# Shaping a minibinder for glycine cleavage H-protein

The starting design was a 94-residue minibinder that laid several β-strands against the glycine cleavage H-protein of Bombilactobacillus, covering parts of the target's strands, loops and helices.

Target sequence: MANKMEEKYFWQEDLDDDHILLGLSHEGQKEVGTVSFIDFYDDIQDVQVGDPLVSVEGSKAVTELEAPINGKVIKANLDLADNPEKINSHDHQDNWIVELAK

Starting design: EFIEVHLRIEKVSDGVFEVKAMVFRNVRVGDEYVPIPVGEAEVKVEKVGDSLNIHVEVEGYTINFSVPIDDNVKRVAVIVVIEDGRVFIRVRLQ

Here is the predicted structure of the unmutated complex.
């Protein structure tokens, strides 16, 4: 239970084969406001709880989202860097951030 | 409803800035506003002394303002809100 605050900013979906998908939760969207810019941290491969993943700049706040669990970064939704408005969607196909292997 | 222009102005080198802009029309749906990305904004930025002069053209509005900066400022984040013909500007320096 290390970092309860970071858990509220993420939705999590379990995928097959020990993989999970993380994205910006509805509560996270309300806290940061309308997101306009997203910066991924460079060269993240293995993360531990609390390691930085992405900085989200919104109308209400700039928030650095940190890994809520340990894992290996399999894939990042880098399209968000060029198309940050997608993170404001409620469609998980648009607003996911990273795929982790547990 | 209101329009929000989100600007990110980053210092590339002395006197040279890169500008990114997102424009949203915020439409009321129930008790919440839903941001809809719309159109484009024309943005020009010029450093004059210790200030940035910022010019924005968006959705028929022309907005000019200045932001004090010093040499340590690497990024300027600007939110321009246009509601009922009124303009509100918020600035964050980084």
């Amino acid at each position: 239970m290390a970092n309860k605050m970071e858990e509220k900013y993420f939705w999590q979906e379990d995928l097959d084969d020990d993989h999970i998908l993380l994205g910006l939760s509805h509560e996270g969207q309300k806290e940061v406001g309308t997101v306009s810019f997203i910066d991924f941290y460079d060269d993240i491969q293995d993360v531990q709880v609390g390691d930085p993943l992405v900085s989200v700049e919104g109308s209400k706040a700039v928030t650095e989202l940190e890994a809520p669990i340990n894992g290996k970064v399999i894939k990042a939704n880098l399209d968000l860097a060029d198309n940050p408005e997608k993170i404001n969607s409620h469609d998980h196909q648009d607003n996911w951030i990273v795929e982790l292997a547990k | 409803e209101f329009i929000e222009v989100h600007l990110r102005i980053e210092k590339v080198s002395d006197g040279v800035f890169e500008v990114k802009a997102m424009v949203f029309r915020n439409v009321r749906v129930g008790d919440e506003y839903v941001p809809i990305p719309v159109g484009e904004a024309e943005v020009k930025v010029e450093k004059v002394g210790d200030s940035l002069n910022i010019h924005v053209e968006v959705e028929g509005y022309t907005i000019n303002f200045s932001v004090p900066i010093d040499d340590n400022v690497k990024r300027v984040a600007v939110i321009v809100v246009i509601e009922d013909g009124r303009v509100f500007i918020r600035v964050r320096l980084q």

All structures and outcomes described here were predicted by computer, and none was measured.

The binder's His6 rested on target Thr34, Ser36 and Ser59 and hydrogen-bonded to Ser36. Binder Arg8 and Lys20 lay against target Phe37. Arg8 also formed salt bridges with target Asp39 and Glu57, and binder Arg75 shared Asp39. The binder's Met22, Phe24, Pro35 and Pro37 covered a target patch comprising Thr34, Ser36, Pro84 and Glu85, while its Arg90 and Arg92 reached target Ser59 and Val62, respectively.

## Around target Thr34, Glu57 and Ser59

Round 1 introduced N26Q on binder strand 2, where Asn26 only grazed target Thr34. The model suggested that the change enhanced recognition of the target. Gln26 hydrogen-bonded to Thr34, probably because one more methylene brought the amide within reach. Binder Ile79 also gained contact with target Ser59, although binder Phe24 left target Glu85. This variant became the running best.

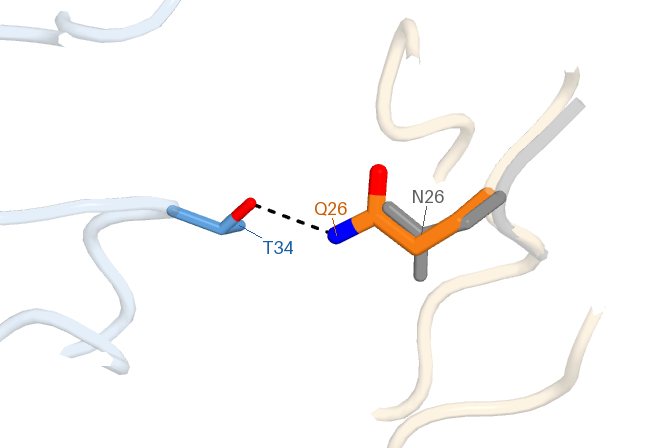
N26Q beside target Thr34, with the old side chain in gray, the new one in orange and the target in blue. Each close-up shows one of several predicted models, with close polar atoms joined by dashes; the text counts only contacts that most of the models share.

Round 2 combined F2Y and A77F. Binder Phe2 had no steady target contact, and Ala77, on strand 7, scarcely reached target Glu57. In this variant, predicted recognition improved over the running best, and both changes were kept. Phe77 lay against Glu57, which gained a salt bridge with binder Arg92, while Tyr2 found no partner. The larger ring at position 77 plausibly filled a gap, but neither change was tested alone.

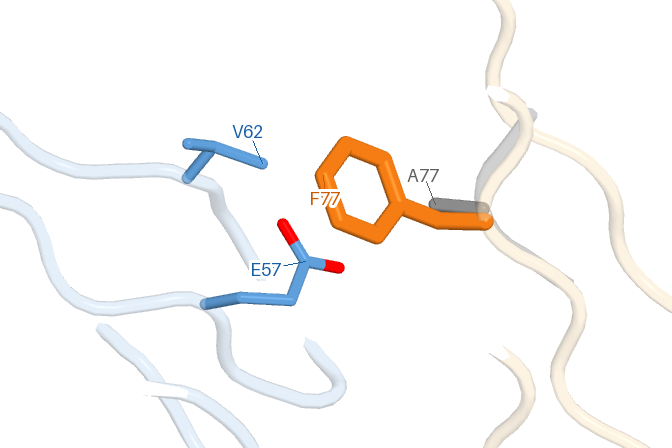
A77F with target Glu57 and Val62.

Round 3 made K44R on binder strand 4, where Lys44 had no lasting contact with the target. With arginine swapped in, the design was expected to bind much like the running best. Arg44 likewise stayed clear of the interface and preserved the charge. The change was not kept.

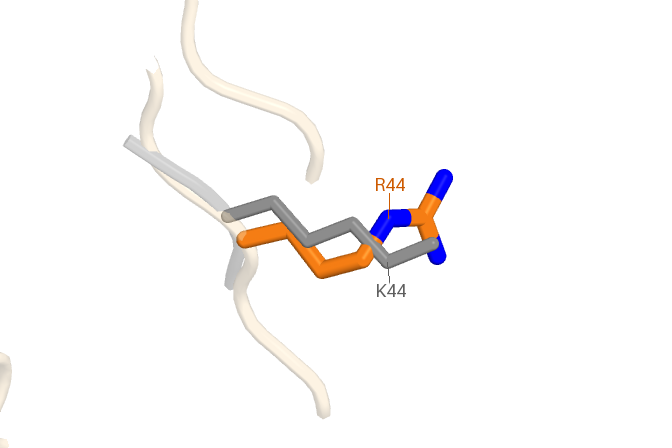
K44R, with no target residue near enough to be drawn.

Round 4 tried Q26T, replacing the glutamine that hydrogen-bonded to target Thr34. The mutation severely compromised predicted affinity and was dropped. Thr26 made no steady contact, presumably being too short, and a new salt bridge from binder Arg75 to target Glu57 did not compensate.

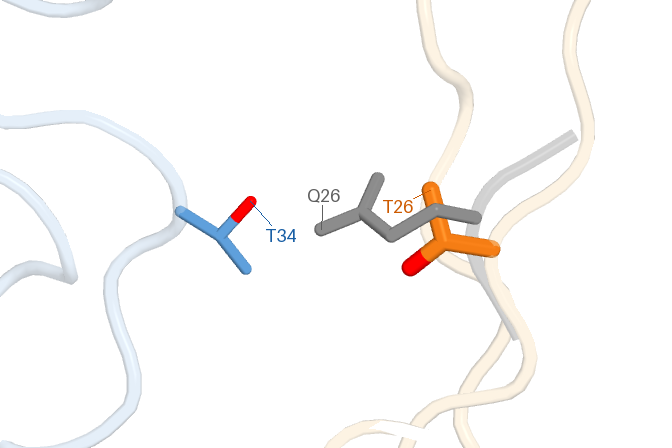
Q26T beside target Thr34.

Round 5 paired E4N with R90K. Binder Glu4 brushed target Thr34 and Ser59, and Arg90 by then only brushed Ser59. The computed verdict was greatly reduced binding, and the pair was discarded. The variant could not be placed reliably on the target. Such light contacts did not explain the loss, and either change could have contributed.

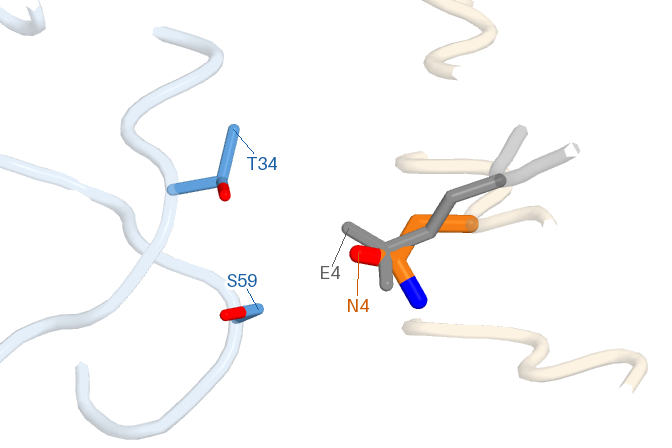
E4N with target Thr34 and Ser59.

Round 6 made I79L on binder strand 7, where Ile79 rested on target Ser59. Carrying leucine, the binder was predicted to attach more firmly, and it became the running best. Leu79 kept that contact, while binder His6 gained target Phe37 and binder Phe77 gained Ser59. Moving the branch point of the side chain may have let its neighbours settle closer.

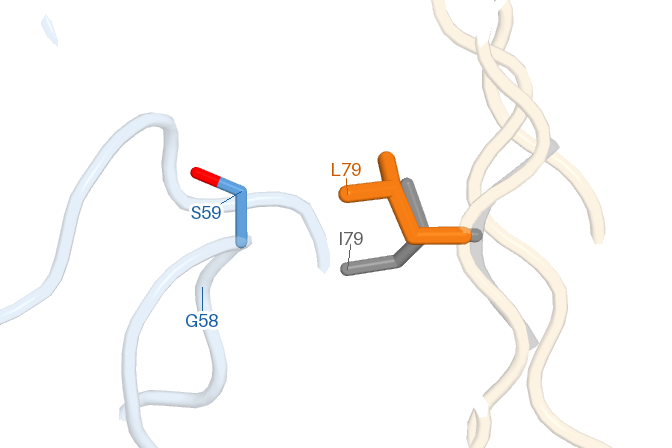
I79L with target Gly58 and Ser59.

## The target strands bearing Phe37 and Glu57

Round 7 combined E32V and F77H. Binder Glu32 skimmed target His26, whereas Phe77 lay across target Phe37, Glu57 and Ser59. The model suggested that the pair strongly hindered recognition, and neither change was kept. Val32 had no steady contact. His77 hydrogen-bonded to Glu57 and touched target Val62, but left Phe37 and Ser59, and binder Arg92 lost its salt bridge. The new hydrogen bond seemed a poor trade, although a cost from E32V could not be excluded.

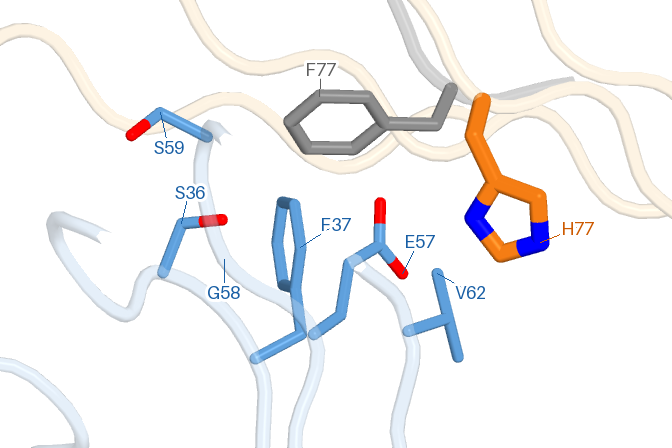
F77H among target Phe37, Glu57, Ser59 and Val62.

Round 8 replaced the same ring through F77N alone. Predicted recognition was poorer than in the running best, so Phe77 stayed. Asn77 touched only target Glu57, and binder Arg92 lost its bonds to Glu57 and the backbone of target Gly58. The phenyl ring probably both covered the surface and helped position that arginine.

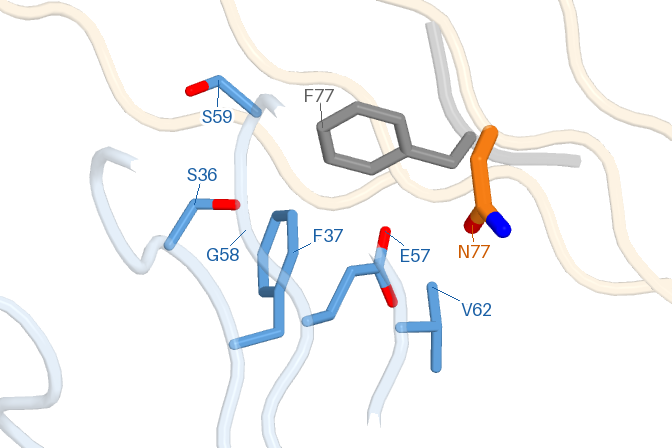
F77N among target Phe37, Glu57, Gly58 and Ser59.

Round 9 joined H6R to R92S. Binder His6 contacted target Thr34, Ser36, Phe37 and Ser59, while Arg92 engaged target Glu57, Gly58 and Ala61. With both swapped in, the design ended up a far weaker binder in the prediction and was set aside. No dependable bound arrangement emerged. Two well-connected side chains had changed together, so their effects could not be separated.

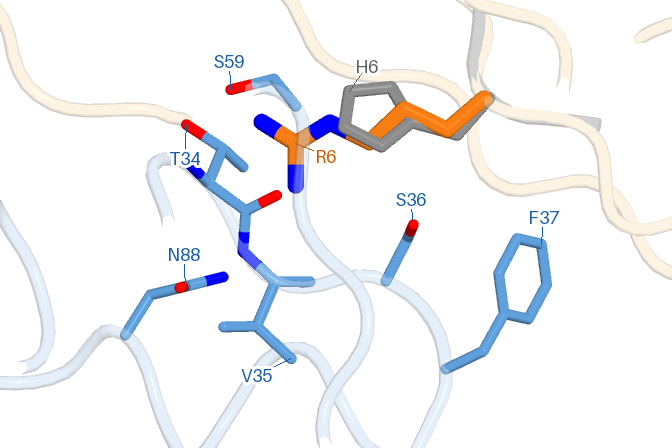
H6R laid onto the earlier design's pose, with target Thr34, Ser36, Phe37 and Ser59.

Round 10 made R92N alone, at the arginine that paired with target Glu57, bonded to the Gly58 backbone and leaned on Ala61. The mutation sharply lowered modelled affinity and was rejected. Asn92 merely grazed target Val62, and the contacts gained in round 6 disappeared. A short, neutral amide apparently lacked the reach and charge this site favored.

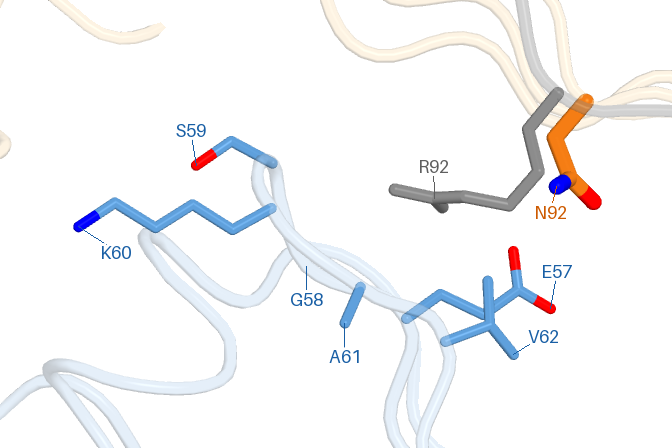
R92N beside the target segment from Glu57 to Val62.

Round 11 combined F77Y and L79Q. Both old binder residues touched target Ser59, and Phe77 also met target Phe37 and Glu57. The predicted verdict was much reduced binding, and the running best stood. Gln79 and binder Arg92 each gained a hydrogen bond to the Ser59 backbone, but Tyr77 exchanged Phe37 and Ser59 for target Val62, and Arg92 left target Ala61. The added polar bonds seemingly could not repay the disturbed packing.

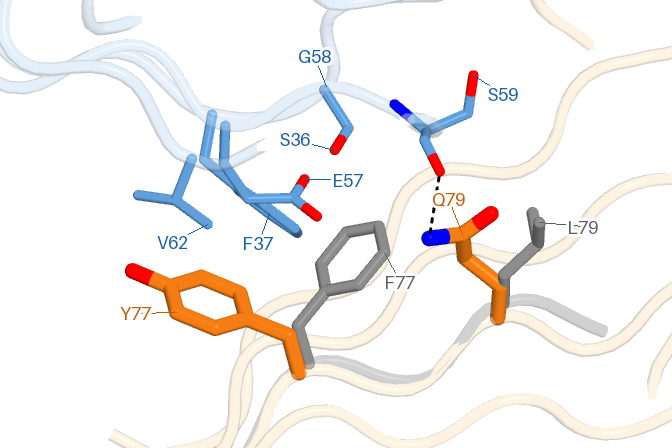
F77Y and L79Q with target Phe37, Glu57, Ser59 and Val62.

Round 12 made R8I on binder strand 1, where Arg8 lay on target Phe37 and bridged Asp39 and Glu57. Carrying isoleucine, the binder was expected to attach far less firmly, so Arg8 stayed. Ile8 touched target Ser36 and Phe37, but the binder shifted, and its Glu32 paired with target Lys30. The likely cause of the decline was the loss of a positive charge between two acids.

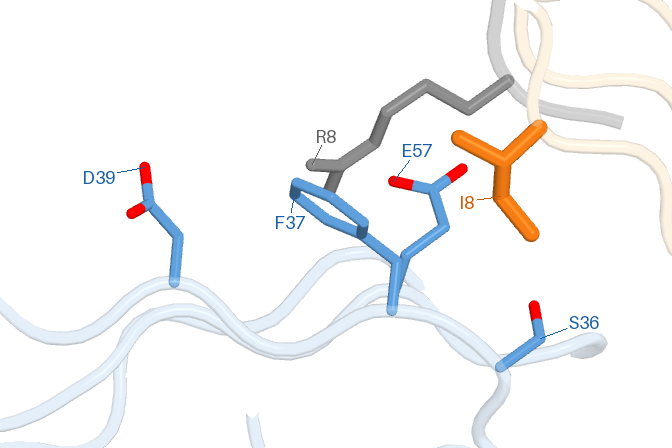
R8I with target Ser36, Phe37, Asp39 and Glu57.

Round 13 tested F77Y alone, adding a hydroxyl to the ring that spanned target Phe37, Glu57 and Ser59. The model suggested that this greatly hindered recognition, and it was dropped. Tyr77 again lay on target Glu57 and Val62. Binder Arg8 lost Glu57, and binder Arg92 lost target Gly58 and Ala61. The site probably could not accommodate the hydroxyl without rearranging. Because F77Y sufficed for a large loss, the effect of L79Q in round 11 remained unknown.

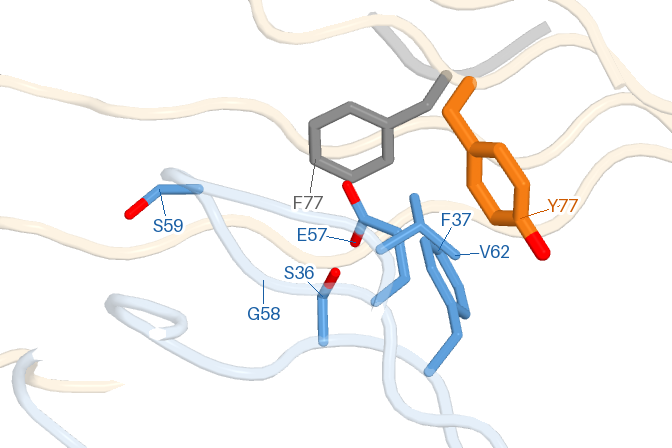
F77Y among target Phe37, Glu57, Ser59 and Val62.

## Binder strand 2 and the patch around target Ser36

Round 14 introduced F24R, where binder Phe24 covered target Thr34, Ser36 and Glu85. Computed recognition was far poorer than in the running best, and the change was discarded. The variant had no trustworthy placement, so its contacts could not be read. A flat nonpolar ring may have suited this patch better than a flexible cation, despite the nearby acid.

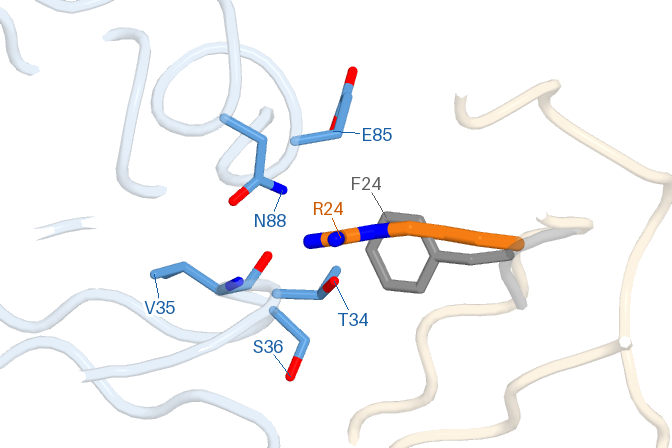
F24R laid onto the earlier design's pose, with target Thr34, Ser36, Glu85 and Asn88.

Round 15 made M22S, where binder Met22 stretched over target Ser36, Pro84 and Glu85. Swapping in serine gave a weaker predicted binder, so methionine stayed. Ser22 only skimmed target Ser36 and Phe37, and was probably too small to reach the helix.

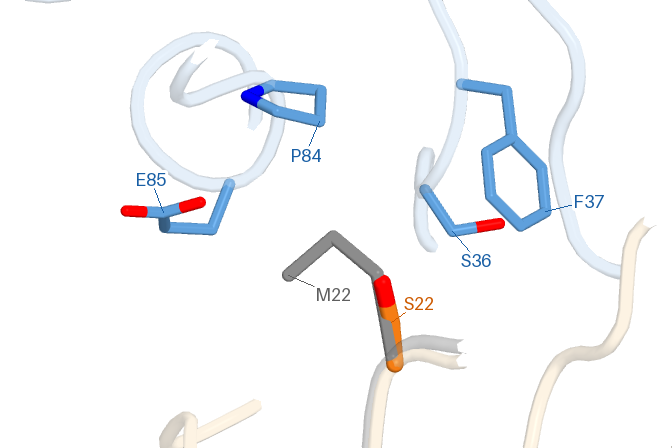
M22S with target Ser36, Phe37, Pro84 and Glu85.

Round 16 tried A21I, where binder Ala21 had marginal contact with target Phe37. The mutation left predicted affinity about the same and was not kept. Ile21 was equally marginal, although binder Phe77 lost target Ser59. Side chains alternate along a strand, so this one probably pointed away from the binding face.

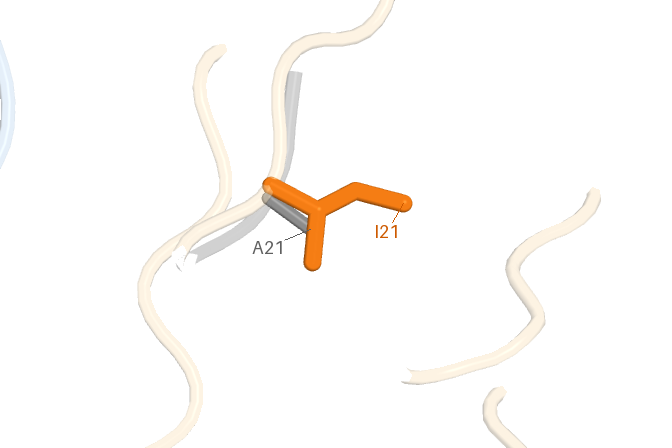
A21I, with no target residue close enough to be shown.

## The assembled interface

The best design overall came from round 6 and carried F2Y, N26Q, A77F and I79L. Its predicted binding was far better than that of the start, and its interface was modelled with confidence.

Final design: EYIEVHLRIEKVSDGVFEVKAMVFRQVRVGDEYVPIPVGEAEVKVEKVGDSLNIHVEVEGYTINFSVPIDDNVKRVFVLVVIEDGRVFIRVRLQ

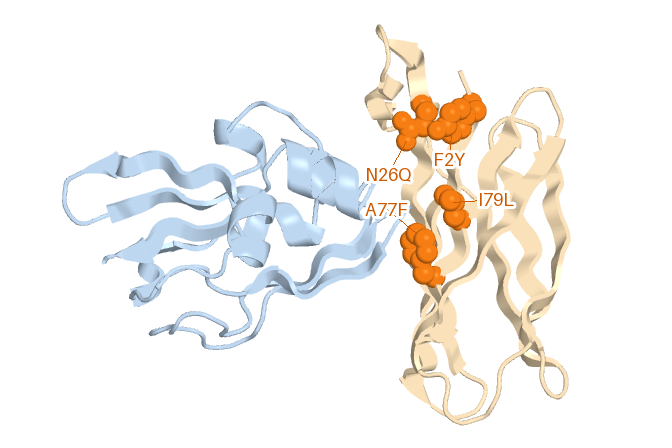
The final complex, with the target in pale blue, the binder in pale orange and the side chains that differ from the start as orange spheres.

The predictions favored arginines at binder positions 8 and 92, facing the acidic patch of target Asp39 and Glu57. They also favored phenylalanine at 77, spanning target Phe37, Glu57 and Ser59, with leucine beside it at 79. Around target Thr34, Ser36 and Glu85, they preferred the reach of binder Gln26 and the nonpolar bulk of Met22 and Phe24. Binder His6 was well connected, though never changed alone.

The changes to avoid, by the same predictions, were shortening binder residues 22 or 26, replacing either arginine with a shorter neutral residue, placing arginine at 24, and adding polarity at 77, even a single hydroxyl.